The target is a LysR family transcriptional regulator from Desulfonatronum: MEHHPCQDAKQTPILRLHVWFEVDTGHFFGLGRAQLLERIQQHGSLRKAAEEMHMSYRAAWGKIKNSEEVMGIKLVEKVGGNKSGYRLTNEGRRIMEQFFAWYKQLEKTALQSGGEMLPWEARRFRADD

The starting design is a minibinder of 66 residues: QEDFFAISREAAKKIAAKLKDEIKEMIPDGMRGILEITLSLKNFKDMTEEEKKEYKNNNRLRIEFS

A model of the two together, with the target as the first chain:
């Protein structure tokens, strides 16, 4: 049996899971938009959230408004007079929190399954990676 | 490199099979669930743009559920 290079700590495999839901017209909601909402909650700013996710303000705005339109609910609301100041609505927070709780369970199952099938141990992706 | 990609694709298929019911249970009526799985030996922040494209093209499993 040949050792794989992934047993080196620098080469430990990293598992990335992206999951989302679509309607006929495209993206509905998923990991990426949940992460965007999380950063909006952290910063109180859509501009800052977009910067951390390496997208333009207009792109981040458009993704959120698209999900709101498809869902028929508001996920974010403006704060103050600054056009980039935002916070989550109660509904937006609940949807984000429920999605992440579910996603964490999926990630746990995937890592356990990967450990059973791979000749090496994989680890989850983290933001500081 | 090719051995890692082949093993990773097969592992991703088996991971997806294990997640299938859990994802299908959460799909809202009338929608599709999309799962993408990637296994890599290197953090994406440490990859060049060319390396990122290679992993997306060769080592990304995408599955639709409905």

The site combines a strand edge with a largely hydrophobic surface beside it. The binder's first strand pairs with the target's, forming backbone hydrogen bonds to target Ile14, Arg16, His18, Trp20 and Glu22. The binder's first helix lies along a target helix bearing Trp102, Leu106 and Met117, and the loop joining binder helix and strand covers target Phe21, Val23 and Phe28.

All structures and outcomes here come from computation, not from experiment. Each variant of the binder is compared with the parent sequence, the best design up to that point, and replaces it only if predicted to bind better.

## Variant 1: positions 14 and 40

With lysine 14 changed to tyrosine and serine 40 to leucine, the binder is expected to bind more tightly. On the helix, Tyr14 keeps the lysine's contact with target Met117, adds Ser113 and forms a hydrogen bond to Glu116. On the strand, Leu40 preserves the backbone pairing and reaches target Arg16 and Phe125, although binder Phe44 loses touch with that arginine. Both new side chains cover more of the target, so either could be responsible. Both are carried forward.

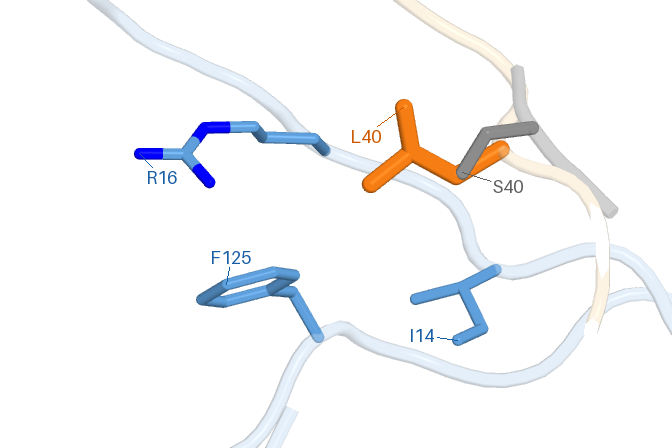
Serine 40 (gray) to leucine (orange), with target Ile14, Arg16 and Phe125 in blue. The close-ups each come from a single predicted structure, whose polar contacts are dashed; the text counts only contacts that most of the models share.

## Variant 2: positions 4, 10 and 41

Set against the parent sequence, the variant with phenylalanine 4 to tyrosine, glutamate 10 to serine and leucine 41 to phenylalanine is predicted to bind more weakly. Phe4 rests against target Pro13 and Trp120, whereas Tyr4 finds no lasting contact, perhaps because its hydroxyl is unsuited to this nonpolar patch. Phe41 picks up target Pro13, and position 10 stays peripheral.

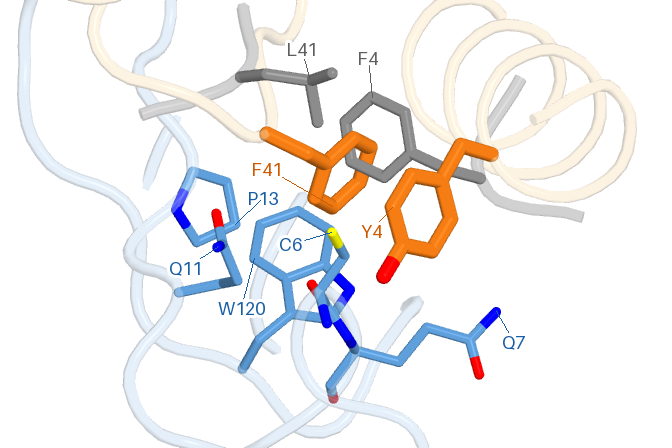
Phenylalanine 4 to tyrosine and leucine 41 to phenylalanine, with target Gln11, Pro13 and Trp120.

## Variant 3: positions 26 and 39

The model suggests that methionine 26 to alanine with leucine 39 to phenylalanine leaves affinity higher than before. Leu39 meets only target Leu15, but Phe39 extends from the strand to target Leu118 and Ala122 as well, plausibly filling hydrophobic space. On the helix, Ala26 keeps target Trp102 and gives up Phe21. The two contributions cannot be separated, and both mutations join the parent sequence.

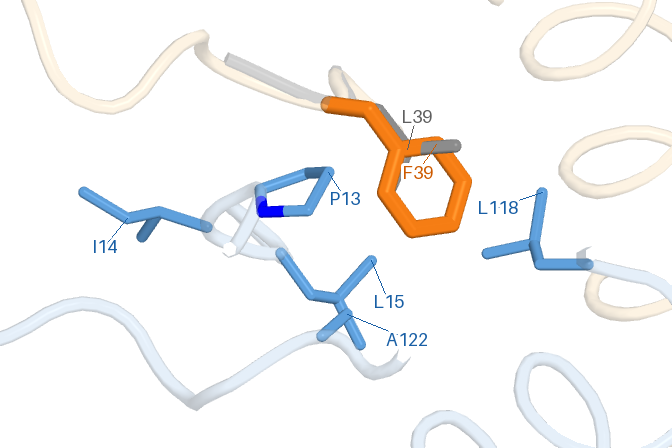
Leucine 39 to phenylalanine, with target Leu15, Leu118 and Ala122.

## Variant 4: positions 23, 26 and 38

Checked in silico, isoleucine 23 to methionine, alanine 26 to tyrosine and threonine 38 to phenylalanine together look like a severe downgrade. In the parent sequence, Ile23 and Ala26 share target Trp102, and the backbone of Thr38 pairs with target Arg16. The variant cannot be placed reliably on the target, so crowding near that tryptophan is only a conjecture.

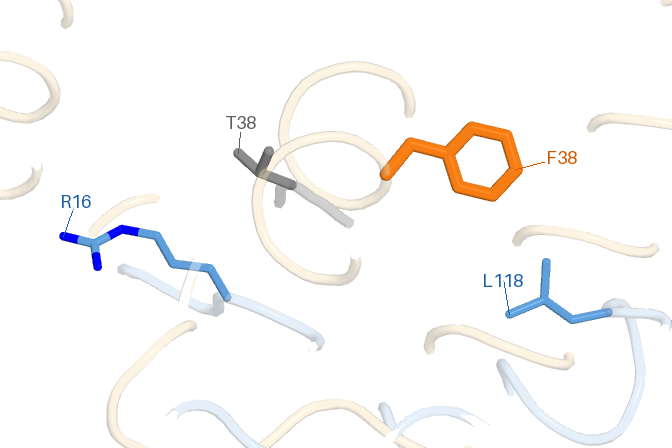
Threonine 38 to phenylalanine, superimposed on the parent's pose, with target Arg16 and Leu118.

## Variant 5: positions 7, 33 and 42

For the variant with isoleucine 7 to methionine, glycine 33 to alanine and lysine 42 to proline, predicted affinity rises. Ala33 sets a methyl group against target Phe21, which glycine hardly reaches. Pro42 trades a hydrogen bond to the backbone of target Lys10 for packing along Gln11, Thr12 and Pro13, and may stiffen its own loop. Met7 retains target Pro119 but loses Trp120. All three pass into the parent sequence.

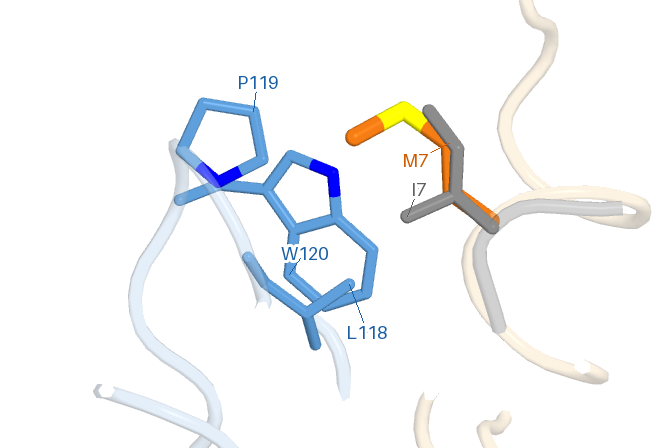
Isoleucine 7 to methionine, with target Leu118, Pro119 and Trp120.

## Variant 6: positions 10 and 44

With glutamate 10 changed to lysine and phenylalanine 44 to tryptophan, the binder is expected to bind about as tightly. Position 10 only grazes target Met117, whichever charge it carries. Trp44 gains a hydrogen bond to the backbone of target Asp129, and binder Lys45 forms a salt bridge with target Asp128. These partners lie at the end of the target chain, where mobility and water may make such bonds worth little.

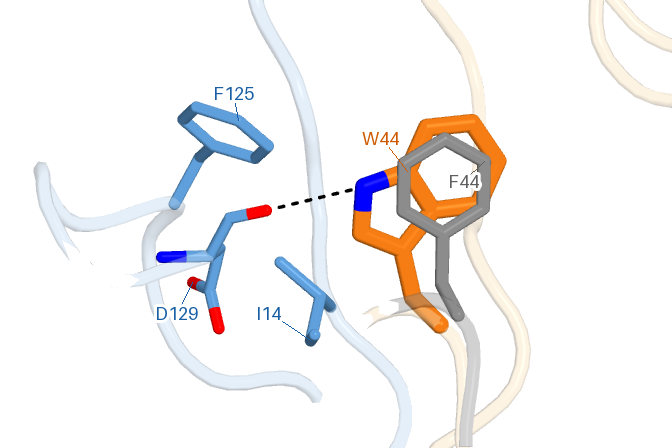
Phenylalanine 44 to tryptophan, with target Ile14, Phe125 and Asp129.

## Variant 7: positions 22 and 31

The variant with glutamate 22 to serine and methionine 31 to glutamine is predicted to bind much as the parent sequence does. Binder position 22 exchanges contact with target Leu106 for a hydrogen bond to Trp102. In the loop, Gln31 loses target Glu22 but still covers Val23 and Phe28, suggesting that a polar side chain of similar length can serve.

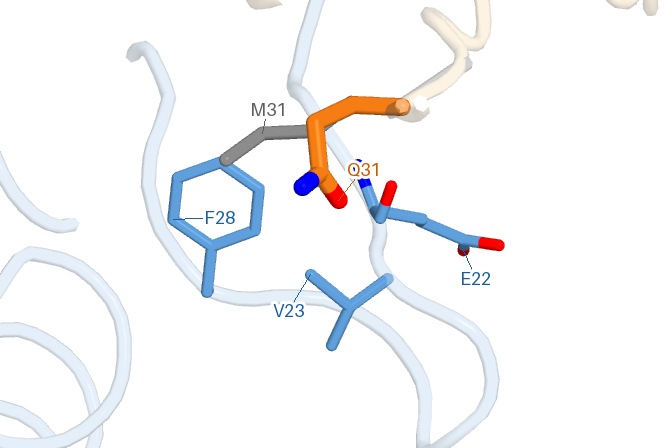
Methionine 31 to glutamine, with target Glu22, Val23 and Phe28.

## Variant 8: positions 26, 31 and 37

The model suggests that alanine 26 to tryptophan, methionine 31 to phenylalanine and isoleucine 37 to tryptophan leave affinity far lower than before. Trp26 adds target Gln98 and Trp37 adds target Leu15, while Phe31 loses target Glu22. Elsewhere, binder Ile15, Pro28 and Leu40 each lose a contact. Three large rings probably prise apart surfaces that already fit.

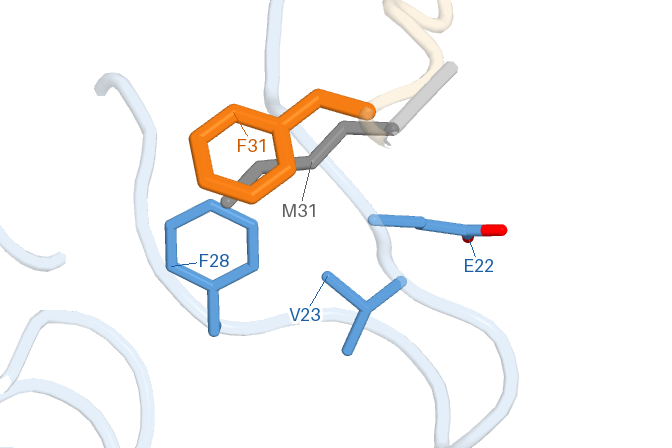
Methionine 31 to phenylalanine, with target Glu22, Val23 and Phe28.

## Variant 9: positions 15, 34 and 45

In silico, the combination of isoleucine 15 to arginine, isoleucine 34 to threonine and lysine 45 to tyrosine looks like a large step down. Binder Ile15 nestles among target Leu15, Ala110, Ser113 and Gly114. Arginine there bonds to the backbone of target Ala110, but burying its charge is likely to be costly. The other mutations may contribute: Thr34 replaces packing against target Glu22 with a hydrogen bond, and Tyr45 lets go of target Asp129.

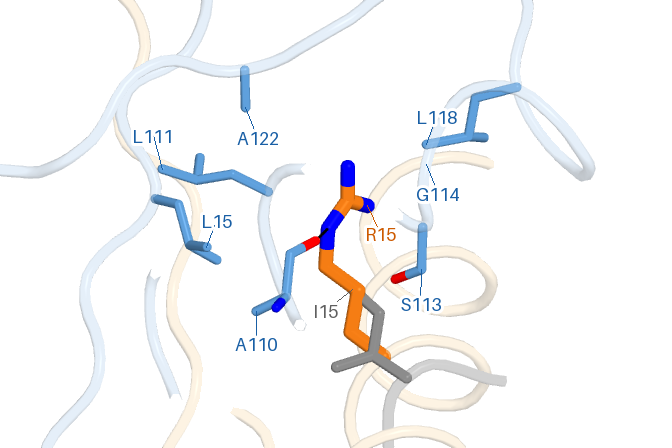
Isoleucine 15 to arginine, with target Leu15, Ala110, Ser113 and Gly114.

## Variant 10: positions 19 and 28

For leucine 19 to phenylalanine with proline 28 to glutamine, computed affinity falls. Phe19 keeps target Leu106 and Thr109 and adds Ala110, but binder Ile15 and Lys18 lose contacts, as though the ring nudged the helix aside. Gln28 gives up the proline's contact with target Phe21 and may also loosen the loop.

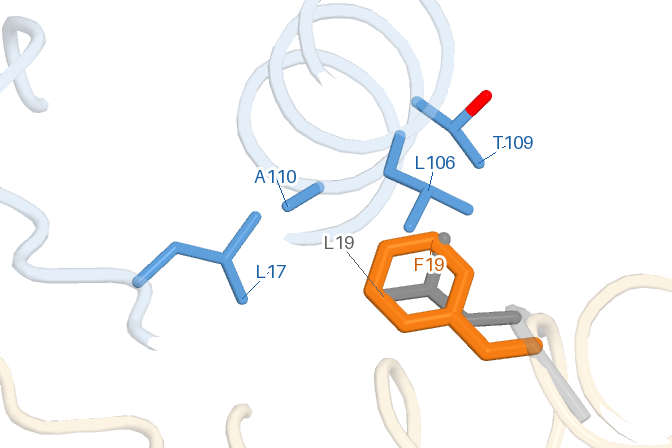
Leucine 19 to phenylalanine, with target Leu17, Leu106, Thr109 and Ala110.

## Variant 11: positions 31 and 44

With methionine 31 changed to glutamine and phenylalanine 44 to tryptophan, binding is expected to be about as tight as before. Gln31 again holds target Val23 and Phe28, and Trp44 again bonds to the backbone of target Asp129. Each has now appeared in two neutral pairings, which suggests that neither matters much.

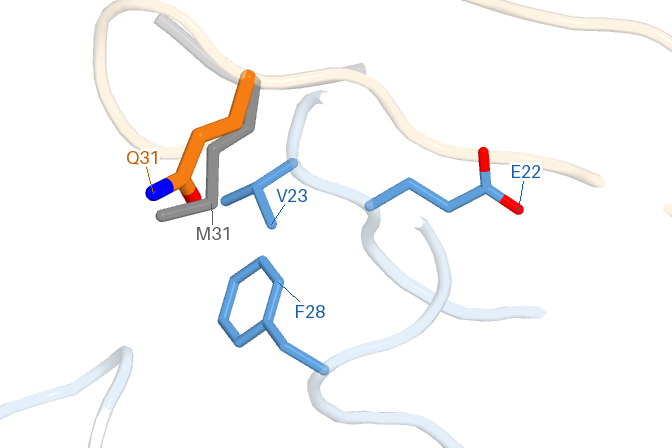
Methionine 31 to glutamine, beside target Glu22, Val23 and Phe28.

## Variant 12: positions 28 and 35

Compared with the parent sequence, the variant with proline 28 to methionine and leucine 35 to asparagine is predicted to bind far more weakly. Pro28 ordinarily touches target Phe21 and Leu35 touches target Leu17, but the variant yields no trustworthy complex to inspect. A polar amide on the strand's hydrophobic face, a loop freed of its proline, or both could be the cause.

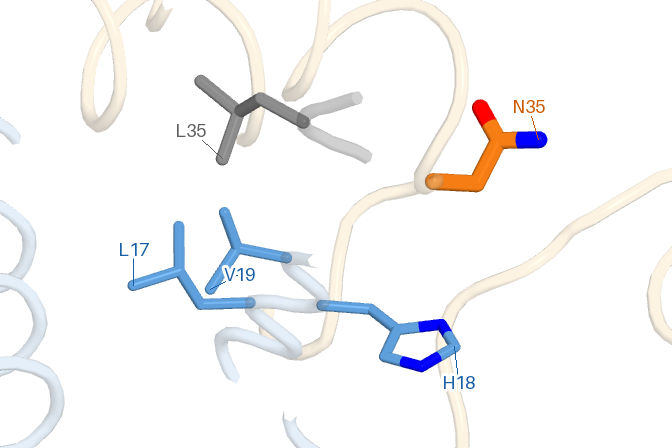
Leucine 35 to asparagine, superimposed on the parent's pose, with target Leu17, His18 and Val19.

## Variant 13: positions 18 and 40

Modelling suggests that lysine 18 to glutamate with leucine 40 to alanine leaves affinity lower. Position 18 meets target Ser113 either way, although its charge is reversed. Ala40 keeps the backbone pairing and the contact with target Arg16, but its side chain falls short of target Ile14 and Phe125. That lost reach is the more visible explanation.

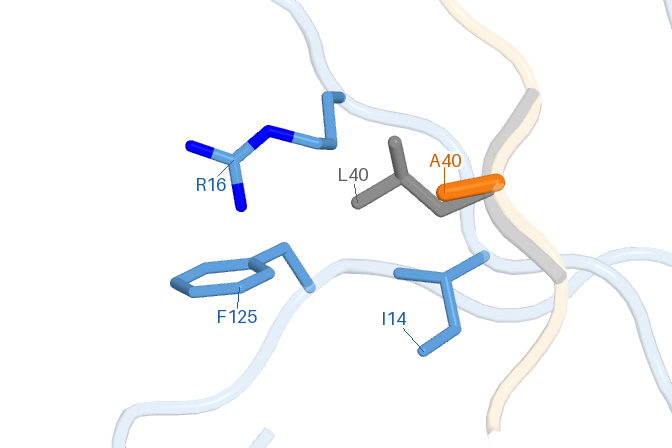
Leucine 40 to alanine, with target Ile14, Arg16 and Phe125.

## Variant 14: positions 34 and 44

Checked computationally, isoleucine 34 to lysine with phenylalanine 44 to leucine looks like a downgrade. Lys34 retains target Trp20 and gains a salt bridge to Glu22, while binder Arg32 stops packing against that glutamate. Leu44 loses an already marginal contact, and the side chain of binder Leu40 slips off target Ile14. An exposed ion pair may be poor compensation for isoleucine, whose branched shape favors a strand.

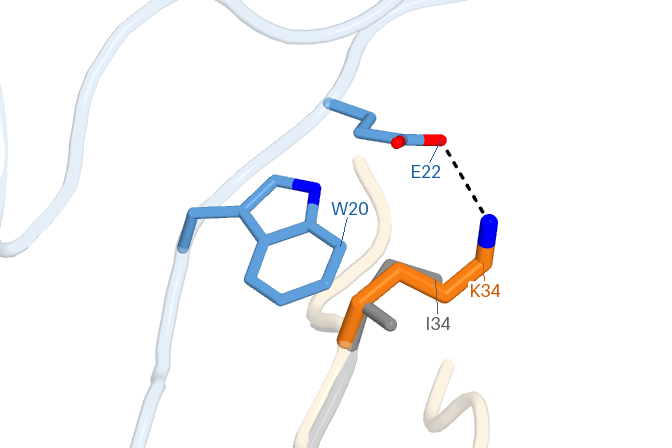
Isoleucine 34 to lysine, with target Trp20 and Glu22.

## Variant 15: positions 22 and 32

For glutamate 22 to aspartate with arginine 32 to glutamine, predicted affinity stays roughly level. The shorter Asp22 scarcely reaches target Leu106. Gln32 forfeits the salt bridges to target Glu22 and Asp24 but preserves its backbone hydrogen bond. Those bridges appear to add little, perhaps because water competes for the charges.

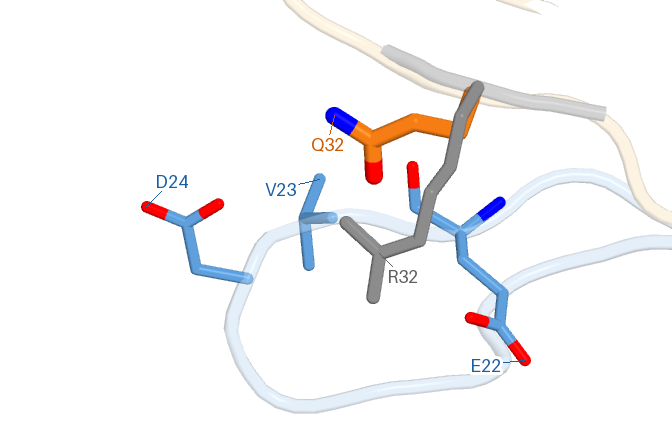
Arginine 32 to glutamine, with target Glu22, Val23 and Asp24.

## Variant 16: positions 36, 40 and 44

With glutamate 36 changed to arginine, leucine 40 to valine and phenylalanine 44 to valine, the binder is expected to bind less tightly. The side chain at position 36 shifts from target Trp20 to His18, and Val44 makes no stable contact. Val40, like alanine before it, loses packing against target Ile14 and Phe125. The repetition suggests that length matters there, though neither variant isolates it.

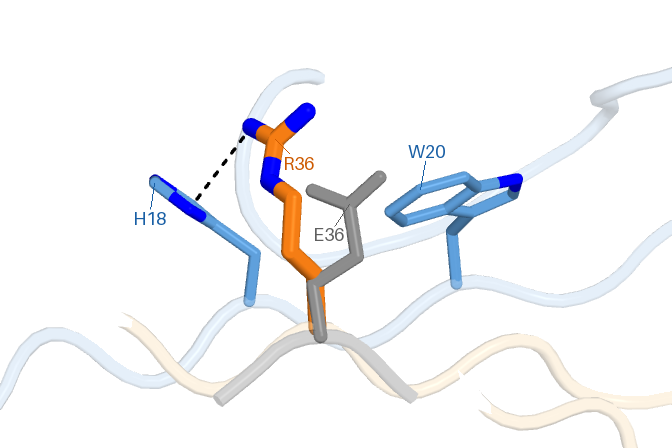
Glutamate 36 to arginine, with target His18 and Trp20.

## Variant 17: positions 14, 33 and 62

Against the parent sequence, the variant with tyrosine 14 to serine, alanine 33 to tryptophan and arginine 62 to glycine is predicted to bind much more weakly. Ser14 keeps only target Met117, losing Ser113 and the hydrogen bond to Glu116. Trp33 touches target Val19, Phe21 and Trp102 but may be too large for the space. Gly62 abandons target Trp20 and could destabilize the binder's second strand.

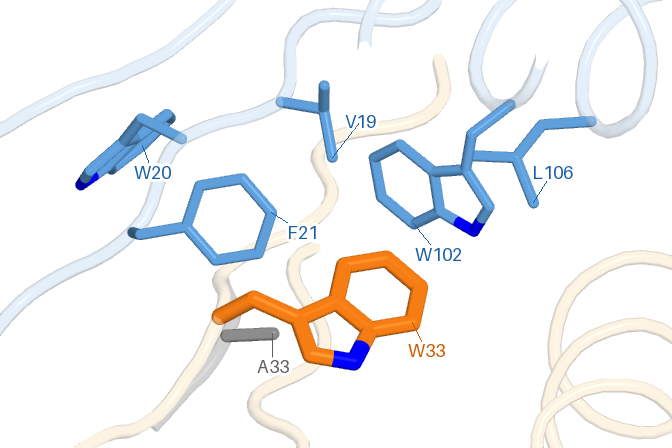
Alanine 33 to tryptophan, with target Val19, Phe21 and Trp102.

## Variant 18: positions 31 and 32

The model suggests that methionine 31 to leucine with arginine 32 to isoleucine leaves affinity about where it was. Leu31 reproduces the methionine's contacts with target Glu22, Val23 and Phe28. Ile32 keeps both backbone pairing and packing with target Glu22, and the salt bridges again seem dispensable.

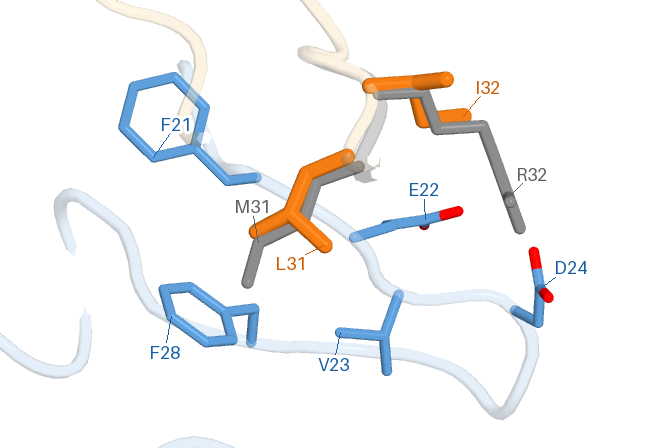
Arginine 32 to isoleucine and methionine 31 to leucine, with target Glu22, Val23, Asp24 and Phe28.

## The resulting design

The best design overall is variant 5, which includes the mutations of variants 1 and 3 and is predicted to bind far better than the start: QEDFFAMSREAAKYIAAKLKDEIKEAIPDGMRAILEITFLLPNFKDMTEEEKKEYKNNNRLRIEFS

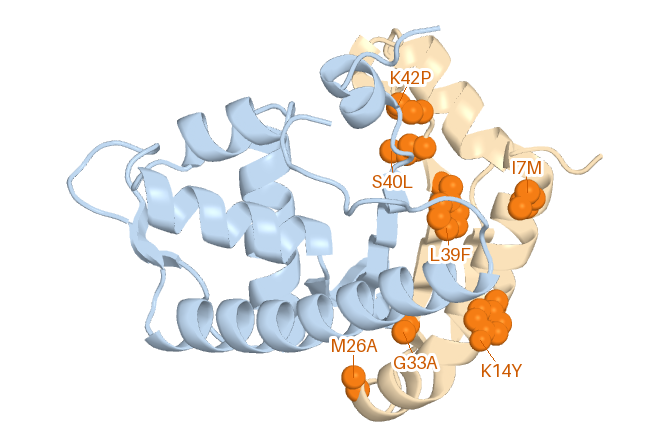
The final complex, with the target pale blue, the binder pale orange and side chains that differ from the start as orange spheres.

The predictions favor a binder that pairs its backbone with the target strand through positions 32, 34, 36, 38 and 40, and surrounds that pairing with well-fitted nonpolar side chains. These include Phe39 reaching target Leu118 and Ala122, Leu40 reaching target Phe125, and aliphatic residues at binder positions 34, 35 and 37. On the binder helix they favor Phe4, Ile15, Leu19 and Ile23, with Tyr14 supplying both a ring and a hydrogen bond. Prolines at 28 and 42 suit the loops. Because the mutations come in groups, each individual preference is an inference.

The predictions disfavor large aromatics in place of binder Ala26 and Ala33, a charge at 15, a polar residue at 35 and a shortened side chain at 40. Positions 10, 22, 31 and 32 accept some variety. Added salt bridges and hydrogen bonds at the rim bring no predicted gain, and the target appears to reward hydrophobic side chains sized to the space beside an intact strand pair.